Biochemist: The target is a DUF4189 domain-containing protein from an unclassified Dyella: MRYLSRWGSIATSNTTQKMGVSFGELSQSIAQRNAMERCASPDCRIDFTYRDQCVAVAWGATYSSMSSAMTVDEASAISMKRCRKKTSDCQIVYTECSPAEQVP

The starting binder is a nanobody, numbered sequentially rather than by an antibody scheme: QVQLVESGGGLVQAGGSLRLSCAASGYIDGINAMGWYRQAPGKERELVAGIELRYGITYYADSVKGRFTISRDNAKNTVYLQMNSLKPEDTAVYYCAARDIFLFGIQYWGQGTQVTVSS

This is the structural model for those sequences.
Amino acid sequence: MRYLSRWGSIATSNTTQKMGVSFGELSQSIAQRNAMERCASPDCRIDFTYRDQCVAVAWGATYSSMSSAMTVDEASAISMKRCRKKTSDCQIVYTECSPAEQVP
Amino acid sequence: QVQLVESGGGLVQAGGSLRLSCAASGYIDGINAMGWYRQAPGKERELVAGIELRYGITYYADSVKGRFTISRDNAKNTVYLQMNSLKPEDTAVYYCAARDIFLFGIQYWGQGTQVTVSS
Repeated sequence: MRYLSRWGSIATSNTTQKMGVSFGELSQSIAQRNAMERCASPDCRIDFTYRDQCVAVAWGATYSSMSSAMTVDEASAISMKRCRKKTSDCQIVYTECSPAEQVP
Repeated sequence: QVQLVESGGGLVQAGGSLRLSCAASGYIDGINAMGWYRQAPGKERELVAGIELRYGITYYADSVKGRFTISRDNAKNTVYLQMNSLKPEDTAVYYCAARDIFLFGIQYWGQGTQVTVSS
């Protein structure tokens, strides 16, 4: 049994507050490129890249938090805790998983 | 491009219940989270309950936890807020909000629905 890593990434724009996301990609560079294209603004930048895990984004009044873990529940708890330390009105607004792919 | 229409507000006695509905229409493919905010006179708008639509992760403000339940009906593109054991302190205009994270990263707002809880 072999596992191939699968990557995800999140790009954001401060001026538009748009978010571009990718998951399940074959490499880090592909994940980052696809996230940047989907963010689709001149000031987009990569904020988070992960592999073989799940991501959760918490968005609050003045701060956002991104964390990864092996499950959505774990990633969500981490992101919410970090968001609540900094700001009010924190809510999970995005979750996704990019598990490693089992191959023969 | 997204319209949100709230309904279900009204006048209710303390201890009563109301169910708010928020129907989303328009270009909704990118909507990944929805929630309910409220604003009482002279106060800032605050998040009351939220739901992430892909995995169903929910949030509740401490002041409503155990009394309010957010839920969704994906077939109707609608979210609900079941409000039980209502208190006079819950009196506010309740707003539905939705967030698109794939195309625009924009939060949309409904027009609001009044909830009044009398003693």

What does the site look like?

Structural biologist: It centres on target strands containing Met19, Trp59 and Gln91 through Glu96, alongside helical Val72, Ser76, Met80 and Arg84. Every structure and binding effect here is computed, not measured.

Biochemist: Call the best design so far the template. Determine whether binding rises after I51Y and Y59L in CDR2.

Structural biologist: The starting binder has no reliable pose, so its contacts are unknown. Predicted binding falls. The variant cannot be placed either, leaving the decline unexplained.

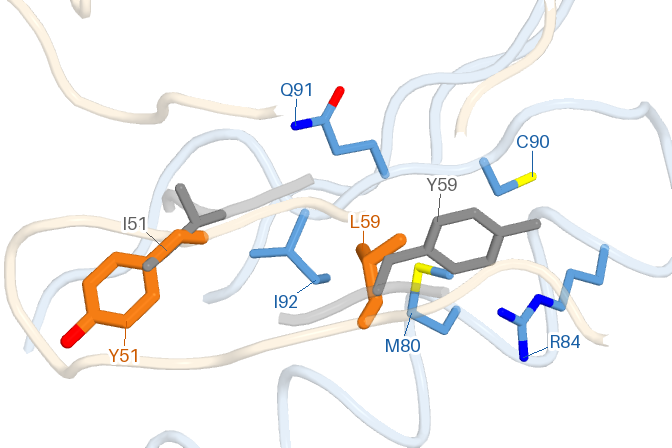
I51Y and Y59L near target Met80, Gln91 and Ile92, with old side chains gray, new ones orange and target residues blue. Dashes in these pictures mark polar contacts in a single prediction; a bond that most other predictions lack is treated as absent in the text.

Biochemist: Do R99G and F104L, in the still unplaced CDR3, improve binding?

Structural biologist: No, modelled binding declines, again without a trustworthy pose to explain why.

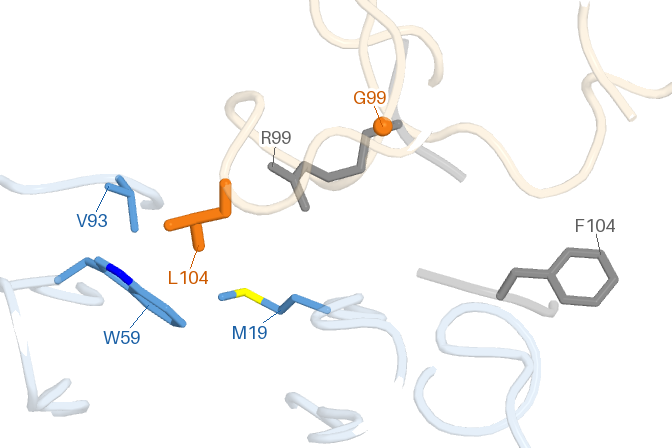
R99G and F104L near target Met19, Trp59 and Val93, with the old binder overlaid on the new pose.

Biochemist: Claim: Y59N, replacing that CDR2 tyrosine of unknown contacts, leaves binding about equal. True or false?

Structural biologist: False; the variant is predicted to bind far better and becomes the template. Asn59 rests against target Met80 and Gln91 and hydrogen-bonds to the Ile92 backbone. Its small amide probably suits this strand, offering a bond that leucine's side chain cannot.

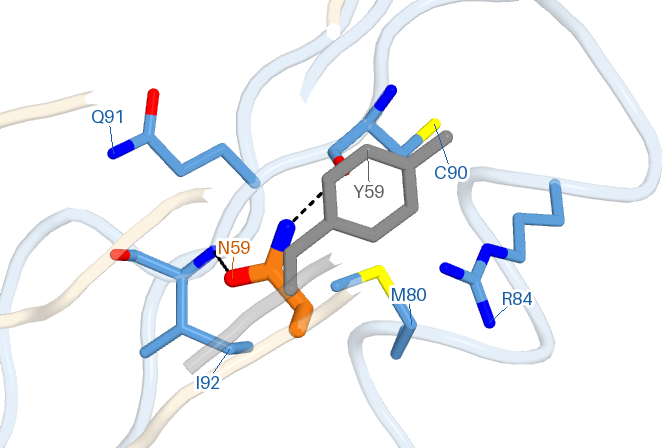
Y59N near target Met80, Gln91 and Ile92.

Biochemist: Glu52 in CDR2 lies along target Ile92 through Thr95, hydrogen-bonding to Thr95's backbone and side chain. How does E52N stack up?

Structural biologist: Far behind in predicted binding, with no dependable pose. The shorter, neutral asparagine probably cannot make both bonds.

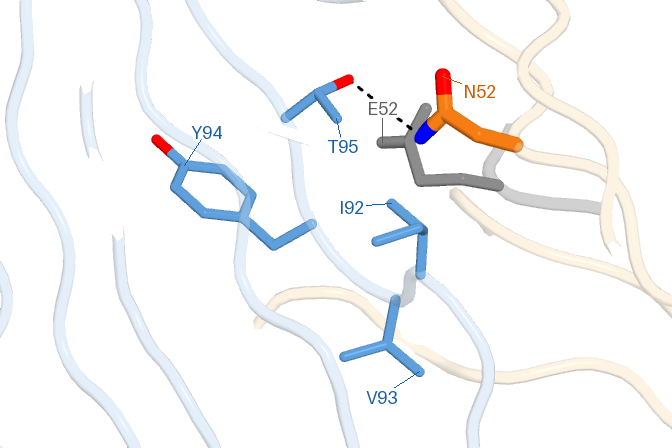
E52N near target Ile92 through Thr95.

Biochemist: Gly35 in CDR1 has no steady contact, while Ile57 in CDR2 meets target Val72 and Ile92. Will G35T with I57H strengthen binding?

Structural biologist: No, it is expected to be much weaker. Thr35 hydrogen-bonds to target Gln91 and His57 meets target Ser76 and Ile92, but binder Glu52, Arg54 and Tyr55 each lose a contact, suggesting that CDR2 shifts.

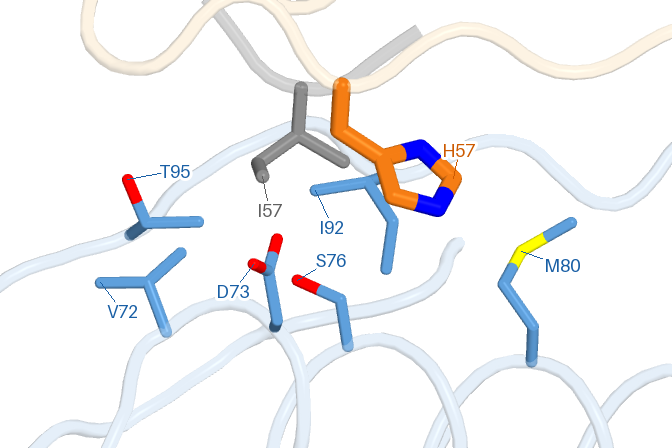
I57H near target Val72, Ser76 and Ile92.

Biochemist: Gly50 in CDR2 grazes target Gln91. Does G50Y, paired with I57S at that same isoleucine, improve binding?

Structural biologist: No, computed binding declines sharply and the pose becomes uncertain. Tyrosine may crowd the interface, or serine may sacrifice nonpolar packing.

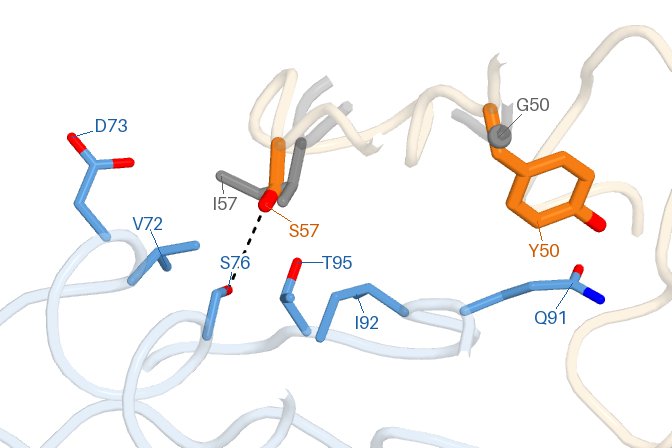
G50Y and I57S near target Val72, Gln91 and Ile92.

Biochemist: Claim: binding holds when E52N, at the bonds to target Thr95, accompanies I106S, at a CDR3 position without steady contact.

Structural biologist: False; predicted binding is worse. Asn52 hydrogen-bonds to target Thr95 but misses its backbone, consistent with insufficient reach. Binder Arg54 and Phe104 also lose contacts.

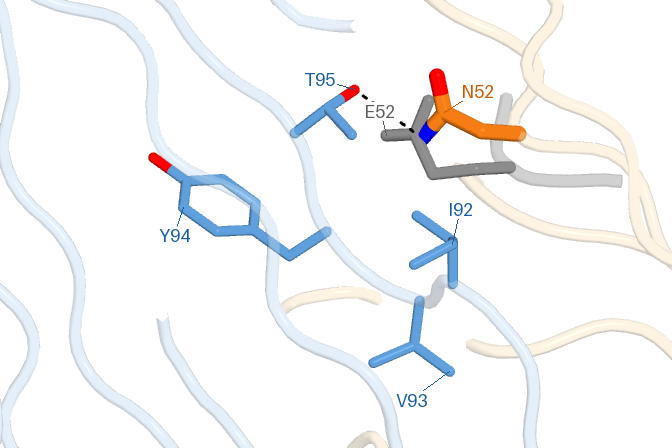
E52N beside target Ile92 through Thr95.

Biochemist: Tyr55 in CDR2 touches target Val72, Thr95, Glu96 and Cys97. How does Y55N with I106L compare?

Structural biologist: Roughly level in the prediction, so the template stays. Asn55 keeps target Val72 and hydrogen-bonds to Thr95, perhaps offsetting lost packing. Leu106 finds no steady partner.

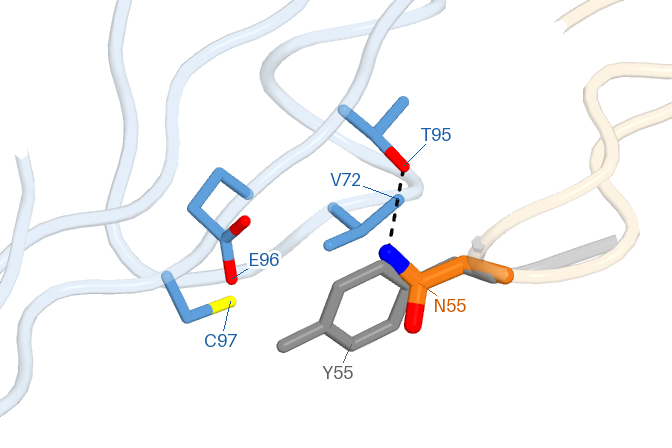
Y55N near target Val72, Thr95 and Glu96.

Biochemist: Will Y55R, replacing the same ring, let the binder engage more strongly?

Structural biologist: No, about as strongly in the model, and it is not kept. Arg55 forms a salt bridge with target Glu96 and hydrogen bonds with Thr95. However, binder Glu52 loses its bond to that threonine's backbone, possibly cancelling the gain.

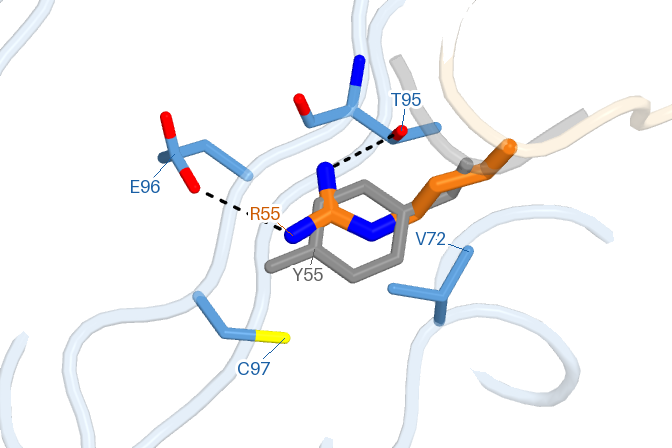
Y55R near target Val72, Thr95 and Glu96.

Biochemist: Leu103 in CDR3 leans on target Lys18. Does L103Y together with Y55H improve binding?

Structural biologist: Yes, predicted binding improves, and both enter the template. His55 touches target Val72 and hydrogen-bonds to Thr95, while Tyr103 stays against target Lys18. Histidine may usefully combine a compact ring with a polar bond, but neither substitution is tested alone.

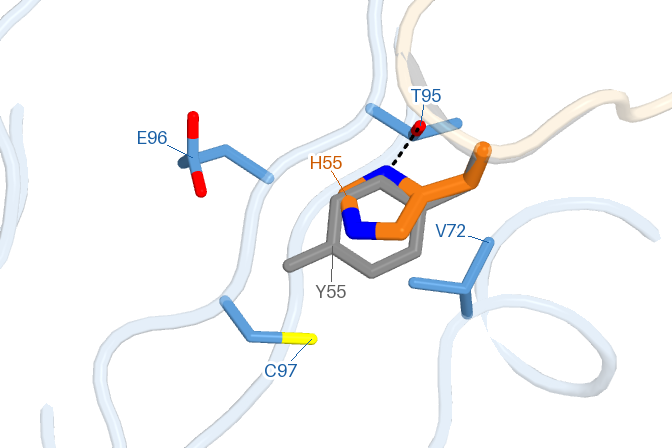
Y55H near target Val72, Thr95 and Glu96.

Biochemist: Claim: Y103N, removing the ring against target Lys18, leaves binding about equal.

Structural biologist: True, as modelled; Tyr103 stays. Asn103 only brushes target Thr16 through Met19, so close packing here seems dispensable.

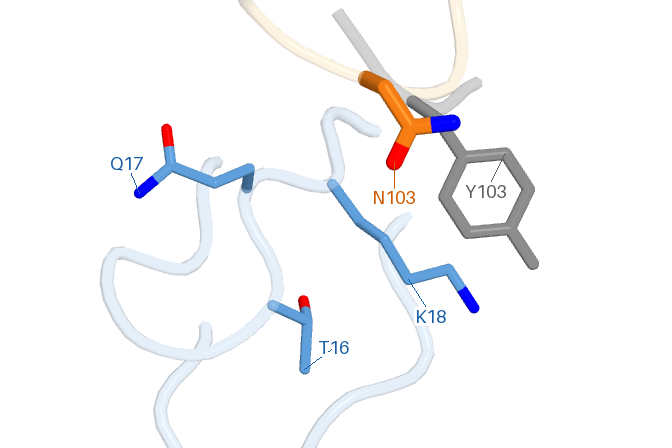
Y103N near target Thr16, Gln17 and Lys18.

Biochemist: In CDR3, Arg99 lies against target Trp59 and Val93, and Ile101 against target Tyr94. How does R99P with I101D stack up?

Structural biologist: Behind in predicted binding. Pro99 retains both partners, but Asp101 merely grazes target Met19. A charge near nonpolar surface could be costly, as could proline's backbone constraint.

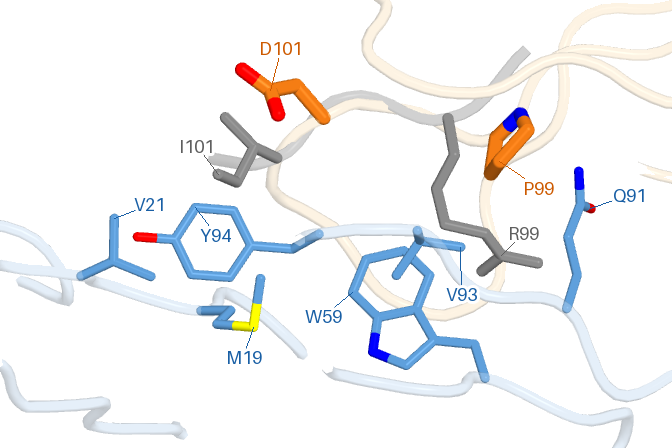
R99P and I101D near target Met19, Trp59, Val93 and Tyr94.

Biochemist: Ile57 contacts target Val72 and Ile92; Phe104 contacts target Met19, Trp59 and Val93. Will I57V with F104D strengthen binding?

Structural biologist: Yes, it is predicted to be stronger, and both are kept. Val57 retains target Ile92, while Asp104 skims target Thr16 and Lys18. The backbone bond with target Met19 passes from binder Phe102 to Ile101, and Phe102 settles against target Val21 and Tyr94. This CDR3 shift may explain the gain, though the substitutions' effects cannot be separated.

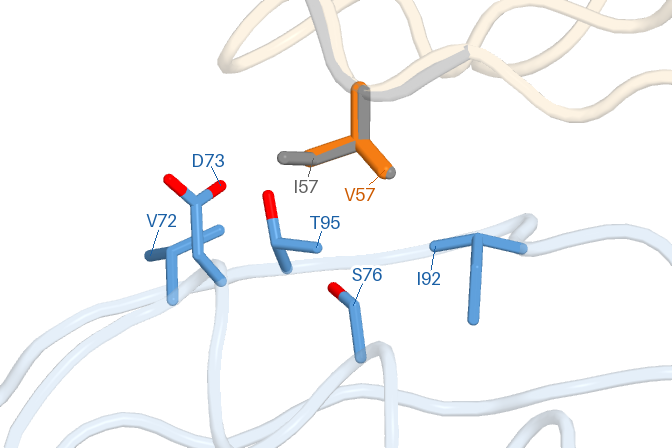
I57V near target Val72 and Ile92.

Biochemist: Ile51 hardly reaches target Gln91, and Arg99 still meets target Trp59 and Val93. Determine whether binding rises after I51L and R99L.

Structural biologist: No, computed binding falls steeply. No credible pose remains, so contacts cannot show which substitution is responsible.

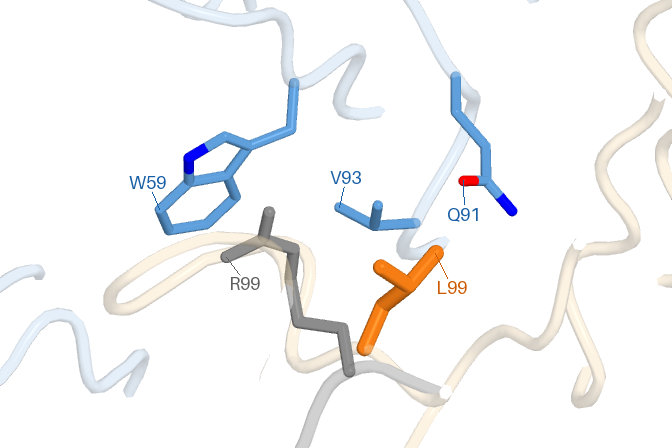
R99L near target Trp59, Gln91 and Val93, with the variant overlaid on the earlier design's pose.

Biochemist: Asn32 in CDR1 hydrogen-bonds to the target's Val93 backbone, and Ile101 pairs with target Met19. Do N32Y and I101F improve binding?

Structural biologist: No, predicted binding is on a par, and the template stands. Tyr32 meets target Tyr94, while Phe101 keeps the backbone pairing and adds target Trp59 and Val93. The extra packing may just repay Asn32's lost bond.

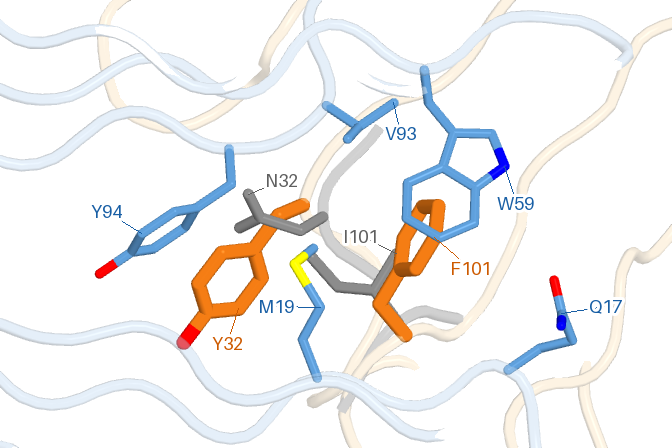
N32Y and I101F near target Met19, Trp59, Val93 and Tyr94.

Biochemist: Claim: E52V with I101T, changing the residues bonded to target Thr95 and Met19, matches the template.

Structural biologist: False; modelled binding is far worse. Thr101 preserves its contacts with target Met19, but Val52 touches only target Ile92. Losing glutamate's hydrogen bonds seems the likelier cause.

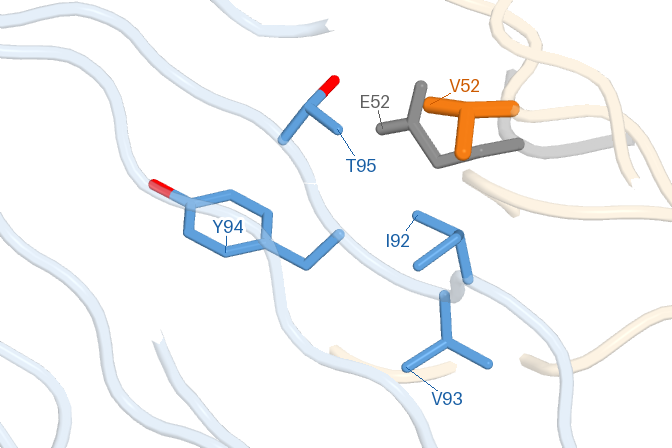
E52V near target Ile92 through Thr95.

Biochemist: Ala33 in CDR1 sits against target Val93, whose backbone bonds to binder Asn32. How does N32G with A33L compare?

Structural biologist: Far behind, by prediction. Both new residues barely reach the strand, and the backbones of binder Met34 and Leu47 lose their bonds to target Gln91 and Asp89. Glycine lacks the amide, and leucine may wedge the surfaces apart.

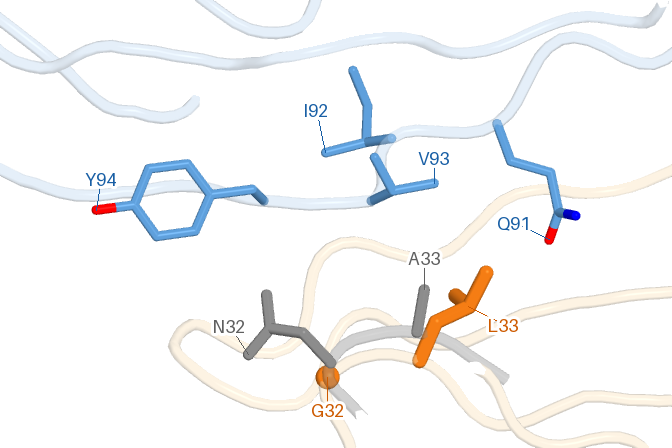
N32G and A33L near target Gln91 through Tyr94.

Biochemist: Arg54 in CDR2 touches target Tyr94 and salt-bridges Glu96; Asn59 meets target Met80 and bonds to Ile92. Will R54L with N59W engage more strongly?

Structural biologist: No, much less strongly in the model. Leu54 makes only glancing contact, and the new tryptophan lies against target Met80 and Arg84. Packing apparently cannot replace the lost salt bridge and hydrogen bond.

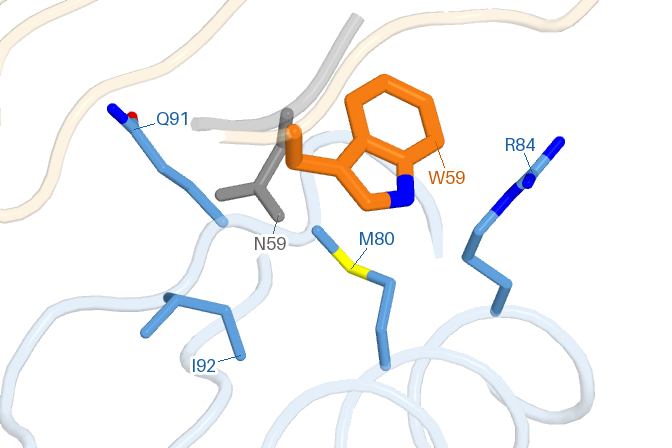
N59W near target Met80, Arg84 and Ile92.

Biochemist: Glu52 still bonds twice to target Thr95. Determine whether binding rises after E52N on this template.

Structural biologist: No, predicted binding drops heavily and the pose is unresolved, again suggesting a need for glutamate's reach or charge.

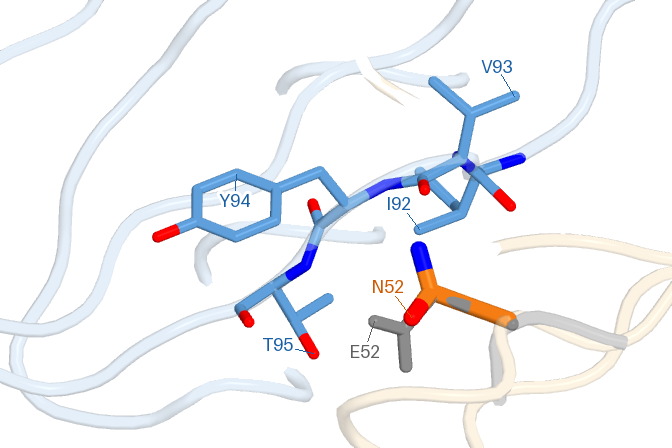
E52N near target Ile92 through Thr95, with the variant overlaid on the earlier design's pose.

Biochemist: Which design is best overall?

Structural biologist: The one carrying Y55H, I57V, Y59N, L103Y and F104D, with a confident pose and far better predicted binding than the start: QVQLVESGGGLVQAGGSLRLSCAASGYIDGINAMGWYRQAPGKERELVAGIELRHGVTNYADSVKGRFTISRDNAKNTVYLQMNSLKPEDTAVYYCAARDIFYDGIQYWGQGTQVTVSS

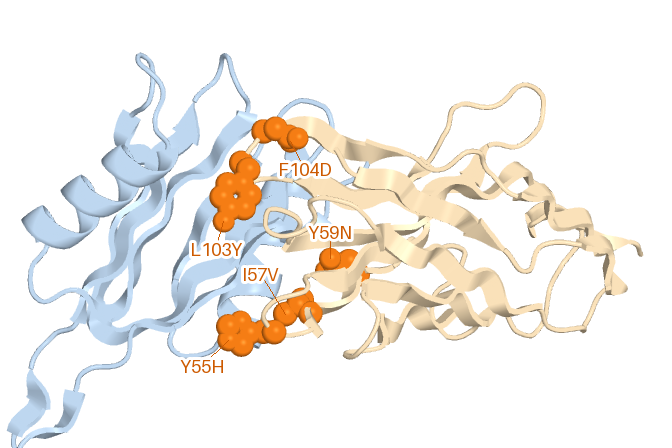
The final complex, with the target pale blue, the binder pale orange and side chains that differ from the start as orange spheres.

Biochemist: What does this target want from a binder?

Structural biologist: The predictions favor polar side chains that hydrogen-bond to its strand backbone: binder Asn59 to target Ile92, Glu52 to Thr95, and Asn32 to Val93. Around these, they favor Arg54 opposite target Glu96, a small Ala33, and an aliphatic residue at binder position 57. In CDR3, they favor Arg99 against target Trp59, backbone pairing with target Met19, and aromatic Phe102 against target Val21 and Tyr94.

Binder positions 55 and 103 tolerate variety. The predictions argue against shortening Glu52 and, less certainly because those substitutions come in pairs, against replacing Arg99 or adding bulk at binder positions 33, 35, 50 and 59.